# Mutating a nanobody against a plant lectin domain

How should a binder cover a surface where grease and charge lie side by side? This site mixes valines and aromatic rings with acidic and basic side chains. Burying the nonpolar groups releases water, while burying a charge costs hydration that a partner must repay.

The target is the bulb-type lectin domain of At1g61610, a putative G-type lectin S-receptor-like serine/threonine-protein kinase from Arabidopsis thaliana. The binder is a 122-residue nanobody.

Target sequence: SNSFTRNHTIREGDSLISEDESFELGFFTPKNSTLRYVGIWYKNIEPQTVVWVANREKPLLDHKGALKIADDGNLVIVNGQNETIWSTNVEPESNNTVAVLFKTGDLVLCSDSDRRKWYWES

Starting nanobody: EVQLLESGGGEVQPGGSLRLSCAASGSTDPIIKMSWYRQAPGKQREWVSTILMNGTTYYAESVKGRFTISRDNAKNTLYLQMSSLRAEDTAVYYCARKTISPGPIPDTRRYWGQGTLVTVKP

Co-folded model of the target and the binder:
């Protein structure tokens, strides 16, 4: 699927795939590292070509992280201790938001009731 | 650091055409994608079109068939050819560029121009 709401959590092994299957969002570890990140990459290009990293400034130290929509409607990454390590930090009009991976390779946080209303993009 | 400068805006009759340009200067970081956005008075900025580094183009439904995005890599310039213009196309048009600093944890940056006004008048 290319989107998720508050009723779903993206964890290790899960991914979003854009509608045209050009881009994938998920967890990865860079070459020669043990640190874990959430990013977007070209799905069908070898070697893996990452085009965006969410938690660039604050890596996950294990494989217990999660990407989810918090109670306030923001998209967040939490670690295994349930500490928020990354957030979109916006003020949605409603907590009824959806995260959508577009075919442009952008992750967009928008209103679930009106997906033309964008609150944040990668 | 990248600097973006839009040009080509102006007044045009309904059904007319304009060609917008966006010249870039500064950083030699590789480009992930280039985009056009627009913002009408009192409205949120909206996405118009994107061209990816592999040449693939995408358009918002409201402009599909009427607008064409293109680029000239030698001149480091992005274009938007607009035809069959309508009153609802009146807006300040912004170019945007996403660049990537390579590495195991790539650093992607989004840059915005200052905008160019397009007015469609009867």
């Amino acid at each position: 699927s290319n989107s998720f709401t508050r009723n779903h959590t993206i964890r290790e092994g899960d991914s979003l795939i854009s509608e045209d299957e050009s881009f994938e969002l998920g967890f990865f570890t860079p070459k020669n590292s043990t640190l874990r990140y959430v990013g977007i990459w070209y799905k069908n290009i070898e070697p893996q070509t990452v085009v965006w990293v969410a938690n660039r400034e604050k890596p996950l130290l294990d494989h217990k992280g999660a990407l989810k929509i918090a109670d306030d409607g923001n998209l967040v990454i939490v670690n295994g201790q349930n500490e928020t390590i990354w957030s979109t930090n916006v003020e949605p009009e409603s907590n009824n938001t959806v995260a959508v991976l577009f075919k442009t390779g952008d992750l967009v946080l928008c209103s679930d009731s009106d997906r033309r209303k964008w609150y944040w993009e990668s | 650091e990248v600097q973006l400068l839009e040009s080509g805006g102006g007044e045009v009759q309904p059904g007319g055409s304009l060609r917008l340009s966006c010249a870039a200067s500064g950083s030699t970081d590789p480009i992930i994608k280039m985009s056009w956005y627009r913002q009408a008075p009192g409205k949120q900025r909206e996405w118009v079109s994107t061209i990816l580094m592999n040449g693939t183009t995408y358009y918002a439904e409201s402009v599909k068939g009427r607008f064409t995005i293109s680029r000239d890599n030698a001149k480091n310039t992005l274009y938007l050819q607009m035809s069959s213009l309508r009153a609802e196309d009146t807006a300040v048009y912004y170019c945007a560029r996403k660049t990537i600093s390579p590495g195991p944890i790539p650093d992607t940056r989004r840059y915005w121009g200052q905008g160019t006004l397009v007015t469609v008048k009867p």

All structures and binding outcomes here come from computation, not measurement. Numbering runs sequentially along each chain and follows no antibody scheme. Each candidate carries mutations in the binder and is compared with the parent sequence, the best design so far.

## Candidate 1: T108W

Is T108W, in CDR3, good or bad for predicted binding?

Result: Bad. Threonine only grazes target V51 and W52, whereas tryptophan rests against target W52 and S122. Elsewhere the binder gains contacts with target Y42 but loses its hydrogen bonds from Y37 to target E121 and from Y58 to target D20, along with W47's packing against target W118. The large ring may fit only by shifting the nanobody.

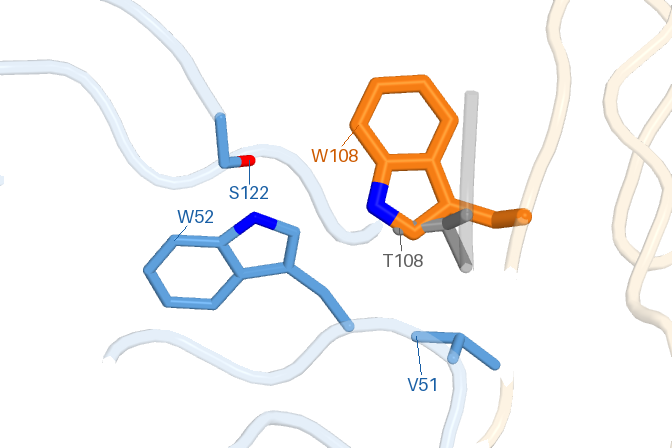
T108W beside target V51, W52 and S122, with the old side chain gray, the new one orange and target residues blue. Each close-up shows one of several predicted models, with close polar atoms joined by dashes; only those that persist from model to model count as bonds in the text.

## Candidate 2: D107Q

True or false: relative to the parent sequence, D107Q in CDR3 is predicted to favor binding.

Result: False; it probably disfavors it. Glutamine still lies against target R56 but lacks the charge for aspartate's salt bridge. Contacts again appear at target Y42, while the binder's framework loses the Y37 hydrogen bond and the W47 packing. Either the lost charge or this wider rearrangement could be responsible.

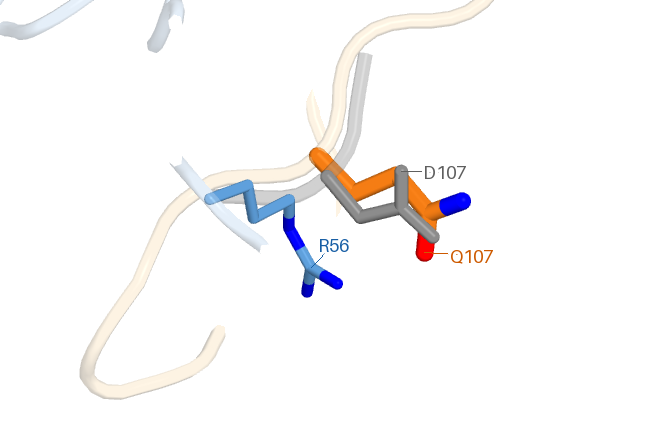
D107Q beside target R56.

## Candidate 3: M53Y and T108W

Do M53Y in CDR2 and T108W together do anything to predicted binding?

Result: Yes, they weaken it. Tyrosine keeps methionine's contact with target Y42 and reaches target I45, and tryptophan again meets target W52 and S122. Binder R45 gains a salt bridge to target E121, but the same framework contacts disappear. The mutations' shares are uncertain, though M53Y evidently fails to rescue T108W.

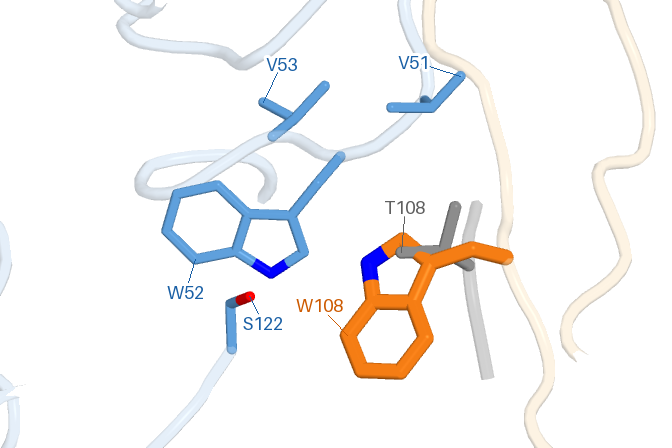
T108W with target V51, W52, V53 and S122.

## Candidate 4: P106V and R110K

Would P106V and R110K, both in CDR3, help or hurt the modelled interaction?

Result: Probably hurt. Valine preserves proline's packing against target V50 and V53 but loses the backbone hydrogen bond to target R56. Arginine forms salt bridges with target D106 and E121 and a hydrogen bond to the backbone of target S122, while lysine finds no lasting partner. Arginine's broad, branched tip plausibly suits this cluster better, but neither mutation is tested alone.

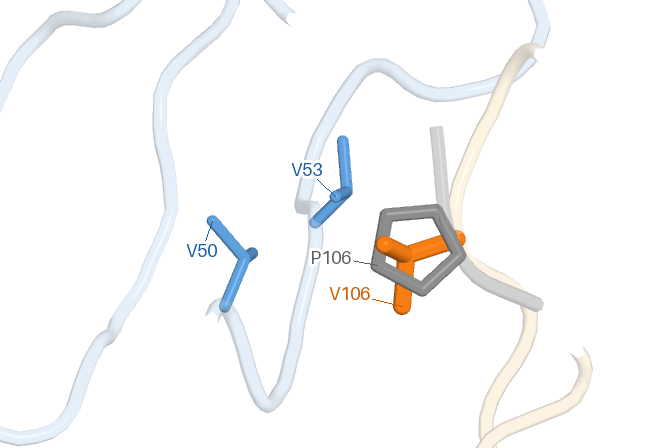
P106V with target V50 and V53.

## Candidate 5: I32V and T108Y

Where does I32V in CDR1, paired with T108Y, belong: stronger predicted binder, weaker, or no change?

Result: Weaker. Valine touches target V51 as isoleucine does. Tyrosine packs against target W52 and S122, hydrogen bonding to the latter's backbone. However, binder I105 and P106 lose contact with target V53, and binder D107 stops packing against target R56. A ring at 108 may disturb its own loop, although I32V could contribute.

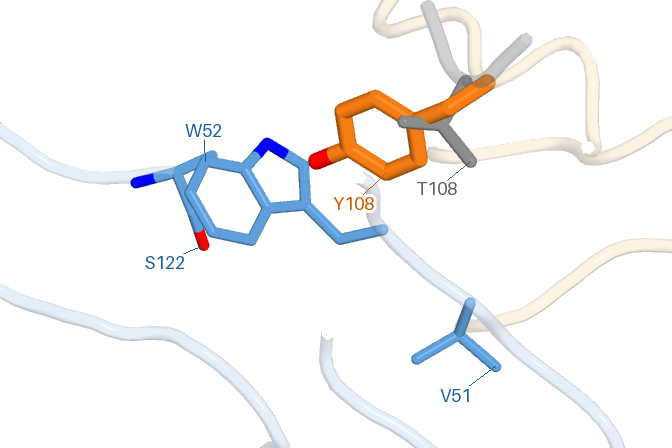
T108Y near target V51, W52 and S122.

## Candidate 6: D107A

Good or bad for predicted binding: D107A?

Result: Neither, and the parent sequence stays. Alanine gives up the salt bridge yet remains against target R56, with no other contacts changing. The bridge seems to add little, perhaps because its attraction only just repays the cost of displacing water. Lost charge alone is therefore an unlikely explanation for D107Q.

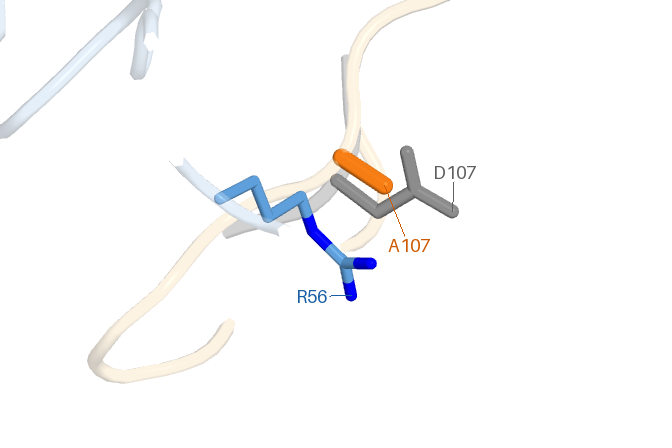
D107A next to target R56.

## Candidate 7: D107S

True or false: D107S is expected to favor binding over the parent sequence.

Result: False; it is predicted to disfavor it. Serine loses the salt bridge and scarcely reaches target R56. New contacts form with target Y42, K103 and K117, but binder Y37 and Y58 lose their hydrogen bonds and binder W47 leaves target W118. The comparison with alanine suggests that a small polar group suits this spot less well than a small nonpolar one.

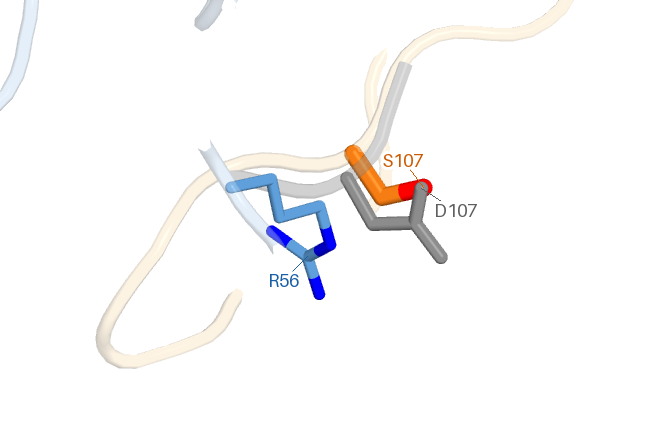
D107S with target R56.

## Candidate 8: I31V and Y58F

Do I31V in CDR1 and Y58F in CDR2 change predicted binding at all?

Result: Yes, they strengthen it, and both enter the parent sequence. Neither residue at binder position 31 makes a persistent target contact. Phenylalanine keeps tyrosine's packing against target K103 and T104 while dropping the hydrogen bond to target D20, and binder K33 gains packing against target D106. The hydroxyl may cost more to dehydrate than its bond returns, but an indirect effect of I31V remains possible.

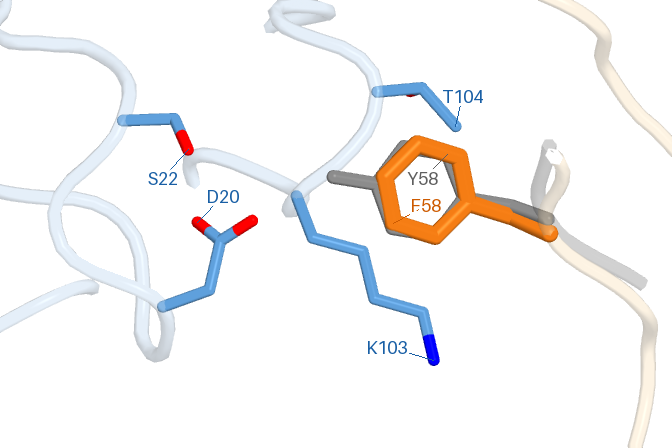
Y58F among target D20, S22, K103 and T104.

## Candidate 9: D107L

Would D107L help or hurt the computed interaction?

Result: Neither, really, so it is not kept. Leucine packs against target R56 without a salt bridge, plausibly using the arginine's hydrocarbon stem. Binder R110 exchanges its bridge to target D106 for a hydrogen bond to the backbone of target E121.

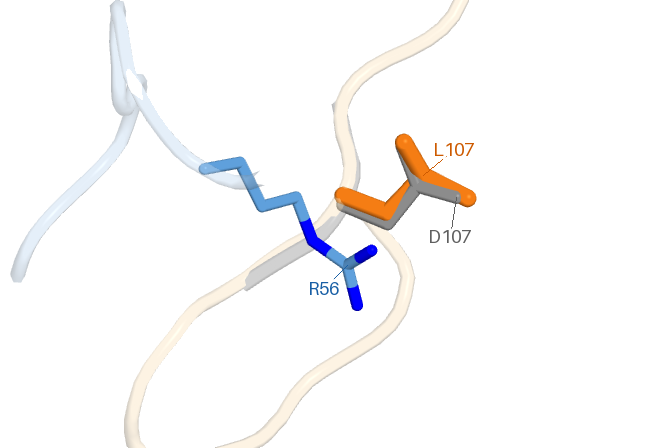
D107L beside target R56.

## Candidate 10: F58H

Which prediction fits F58H: stronger binder, weaker binder, or no change?

Result: A far weaker binder. Histidine hydrogen bonds to target D20 and the backbone of target K103, but loses phenylalanine's packing against target T104. Binder Y37 also lets go of target E121, while contacts grow at target Y42 and V51. Added hydrogen bonds apparently cannot replace a nonpolar ring lying across the carbon-rich parts of lysine and threonine.

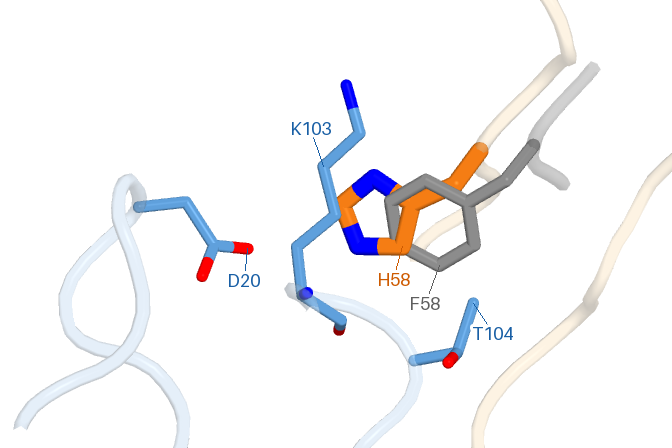
F58H with target D20, K103 and T104.

## Candidate 11: I32L

Is I32L good or bad for modelled binding?

Result: Good, and it joins the parent sequence. In the parent, isoleucine only brushes target Y42 and V51, whereas leucine settles against that valine. The two side chains are the same size, so the gain likely comes from shape: leucine branches farther from the backbone.

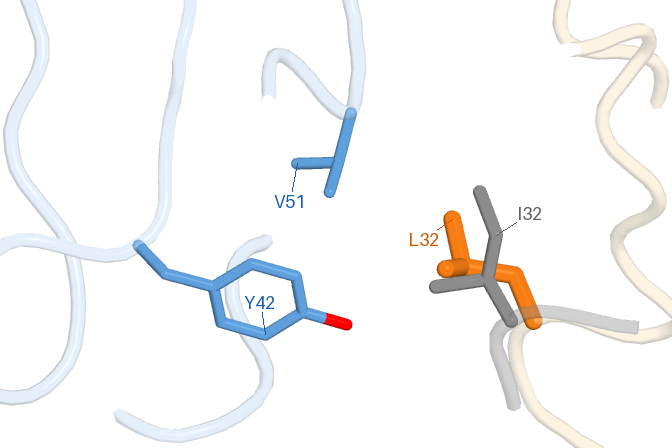
I32L near target Y42 and V51.

## Candidate 12: M53P and D107L

True or false: M53P with D107L would favor predicted binding.

Result: False; it is about unchanged, and neither mutation is kept. In this parent sequence, binder M53 has no stable hold on the target, and proline gains none. Binder D107 now packs against target R56 without a salt bridge, and leucine does the same.

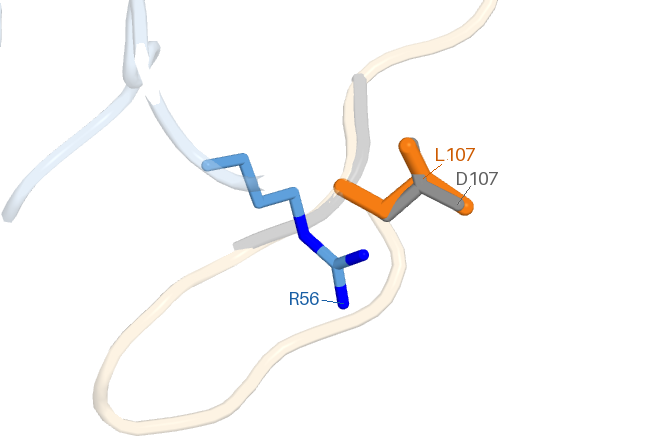
D107L alongside target R56.

## Candidate 13: D107Y

Does D107Y do anything to computed binding?

Result: Not really, so the parent sequence stands. Tyrosine, like aspartate, leans on target R56. Binder K98 loses a hydrogen bond to target S122 and binder T108 slips off target W52, with no evident net cost. Position 107 seems to have room for a ring.

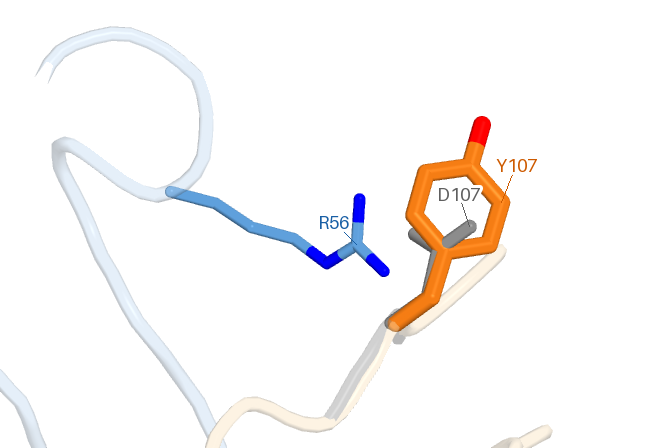
D107Y beside target R56.

## Candidate 14: K33G

Would K33G, in CDR1, help or hurt the predicted interaction?

Result: Help, slightly, and it is carried forward. Glycine gives up lysine's salt bridge and packing with target D106, as well as its hydrogen bond to the backbone of target T104. Meanwhile, binder T108 gains a hydrogen bond to the backbone of target V51. With binder K98 and R110 pairing with target D106, the lysine may be redundant, and glycine may let the loops settle.

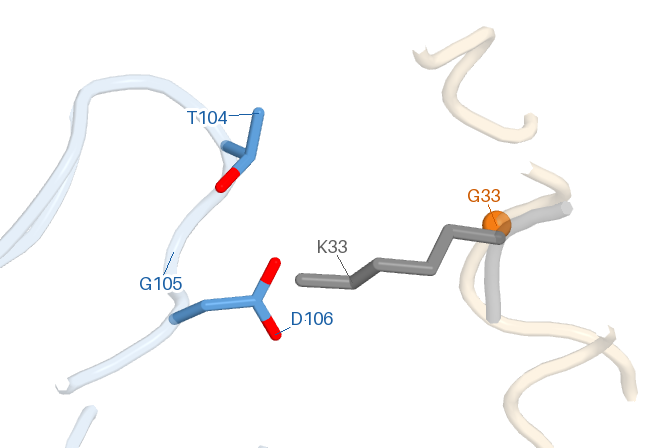
K33G with target T104, G105 and D106.

## Candidate 15: D107L

With G33 in the parent sequence, how does D107L sort: stronger predicted binder, weaker, or no change?

Result: No change, and aspartate stays. Either side chain rests against target R56. Binder T108 loses its packing against target W52, again without an apparent penalty.

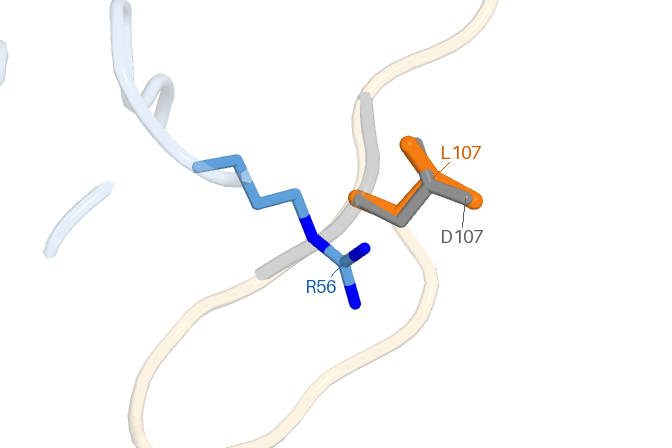
D107L next to target R56.

## The resulting design

The best design overall is candidate 14, which carries I31V, I32L, K33G and Y58F. It is predicted to bind far better than the starting nanobody, and its interface is modelled with confidence.

Final sequence: EVQLLESGGGEVQPGGSLRLSCAASGSTDPVLGMSWYRQAPGKQREWVSTILMNGTTFYAESVKGRFTISRDNAKNTLYLQMSSLRAEDTAVYYCARKTISPGPIPDTRRYWGQGTLVTVKP

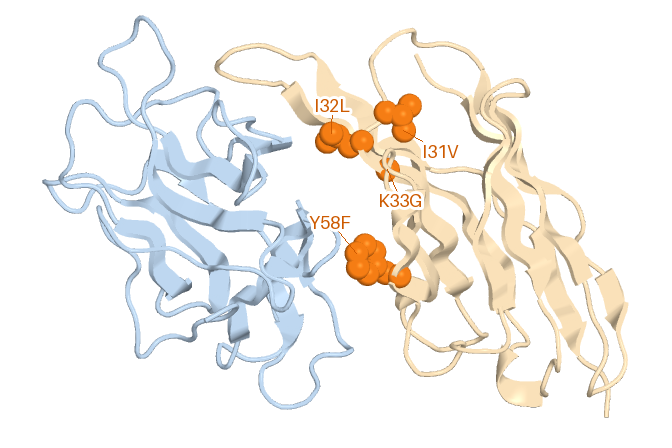
The whole final complex, with the target pale blue, the binder pale orange and side chains that differ from the start as orange spheres.

## What does this target want from a binder?

The predictions favor closely fitted nonpolar side chains. Binder L32 and I100 cover target V51, with leucine preferred to isoleucine at 32. Binder I105 and P106 together cover target P30, Y37, V50 and V53, and their backbones hydrogen bond to target R56. Binder T50, L52 and F58 gather around target T104. Phenylalanine is favored at 58, although its advantage over tyrosine is seen only alongside I31V.

The favored models answer target D106 with binder K98 and R110, and target E121 with binder R110 and Y37, while glycine does slightly better than lysine at binder position 33. The framework also appears to matter, since most weaker candidates lose binder Y37's hydrogen bond and W47's packing against target W118.

Binder position 107 needs no charge, accepting alanine, leucine or tyrosine without predicted gain or loss. The predictions argue against serine and probably glutamine there, strongly against histidine at 58, and probably against P106V combined with R110K. At 108 they favor the small threonine, as every candidate with a large ring there gains local contacts and loses others across the interface.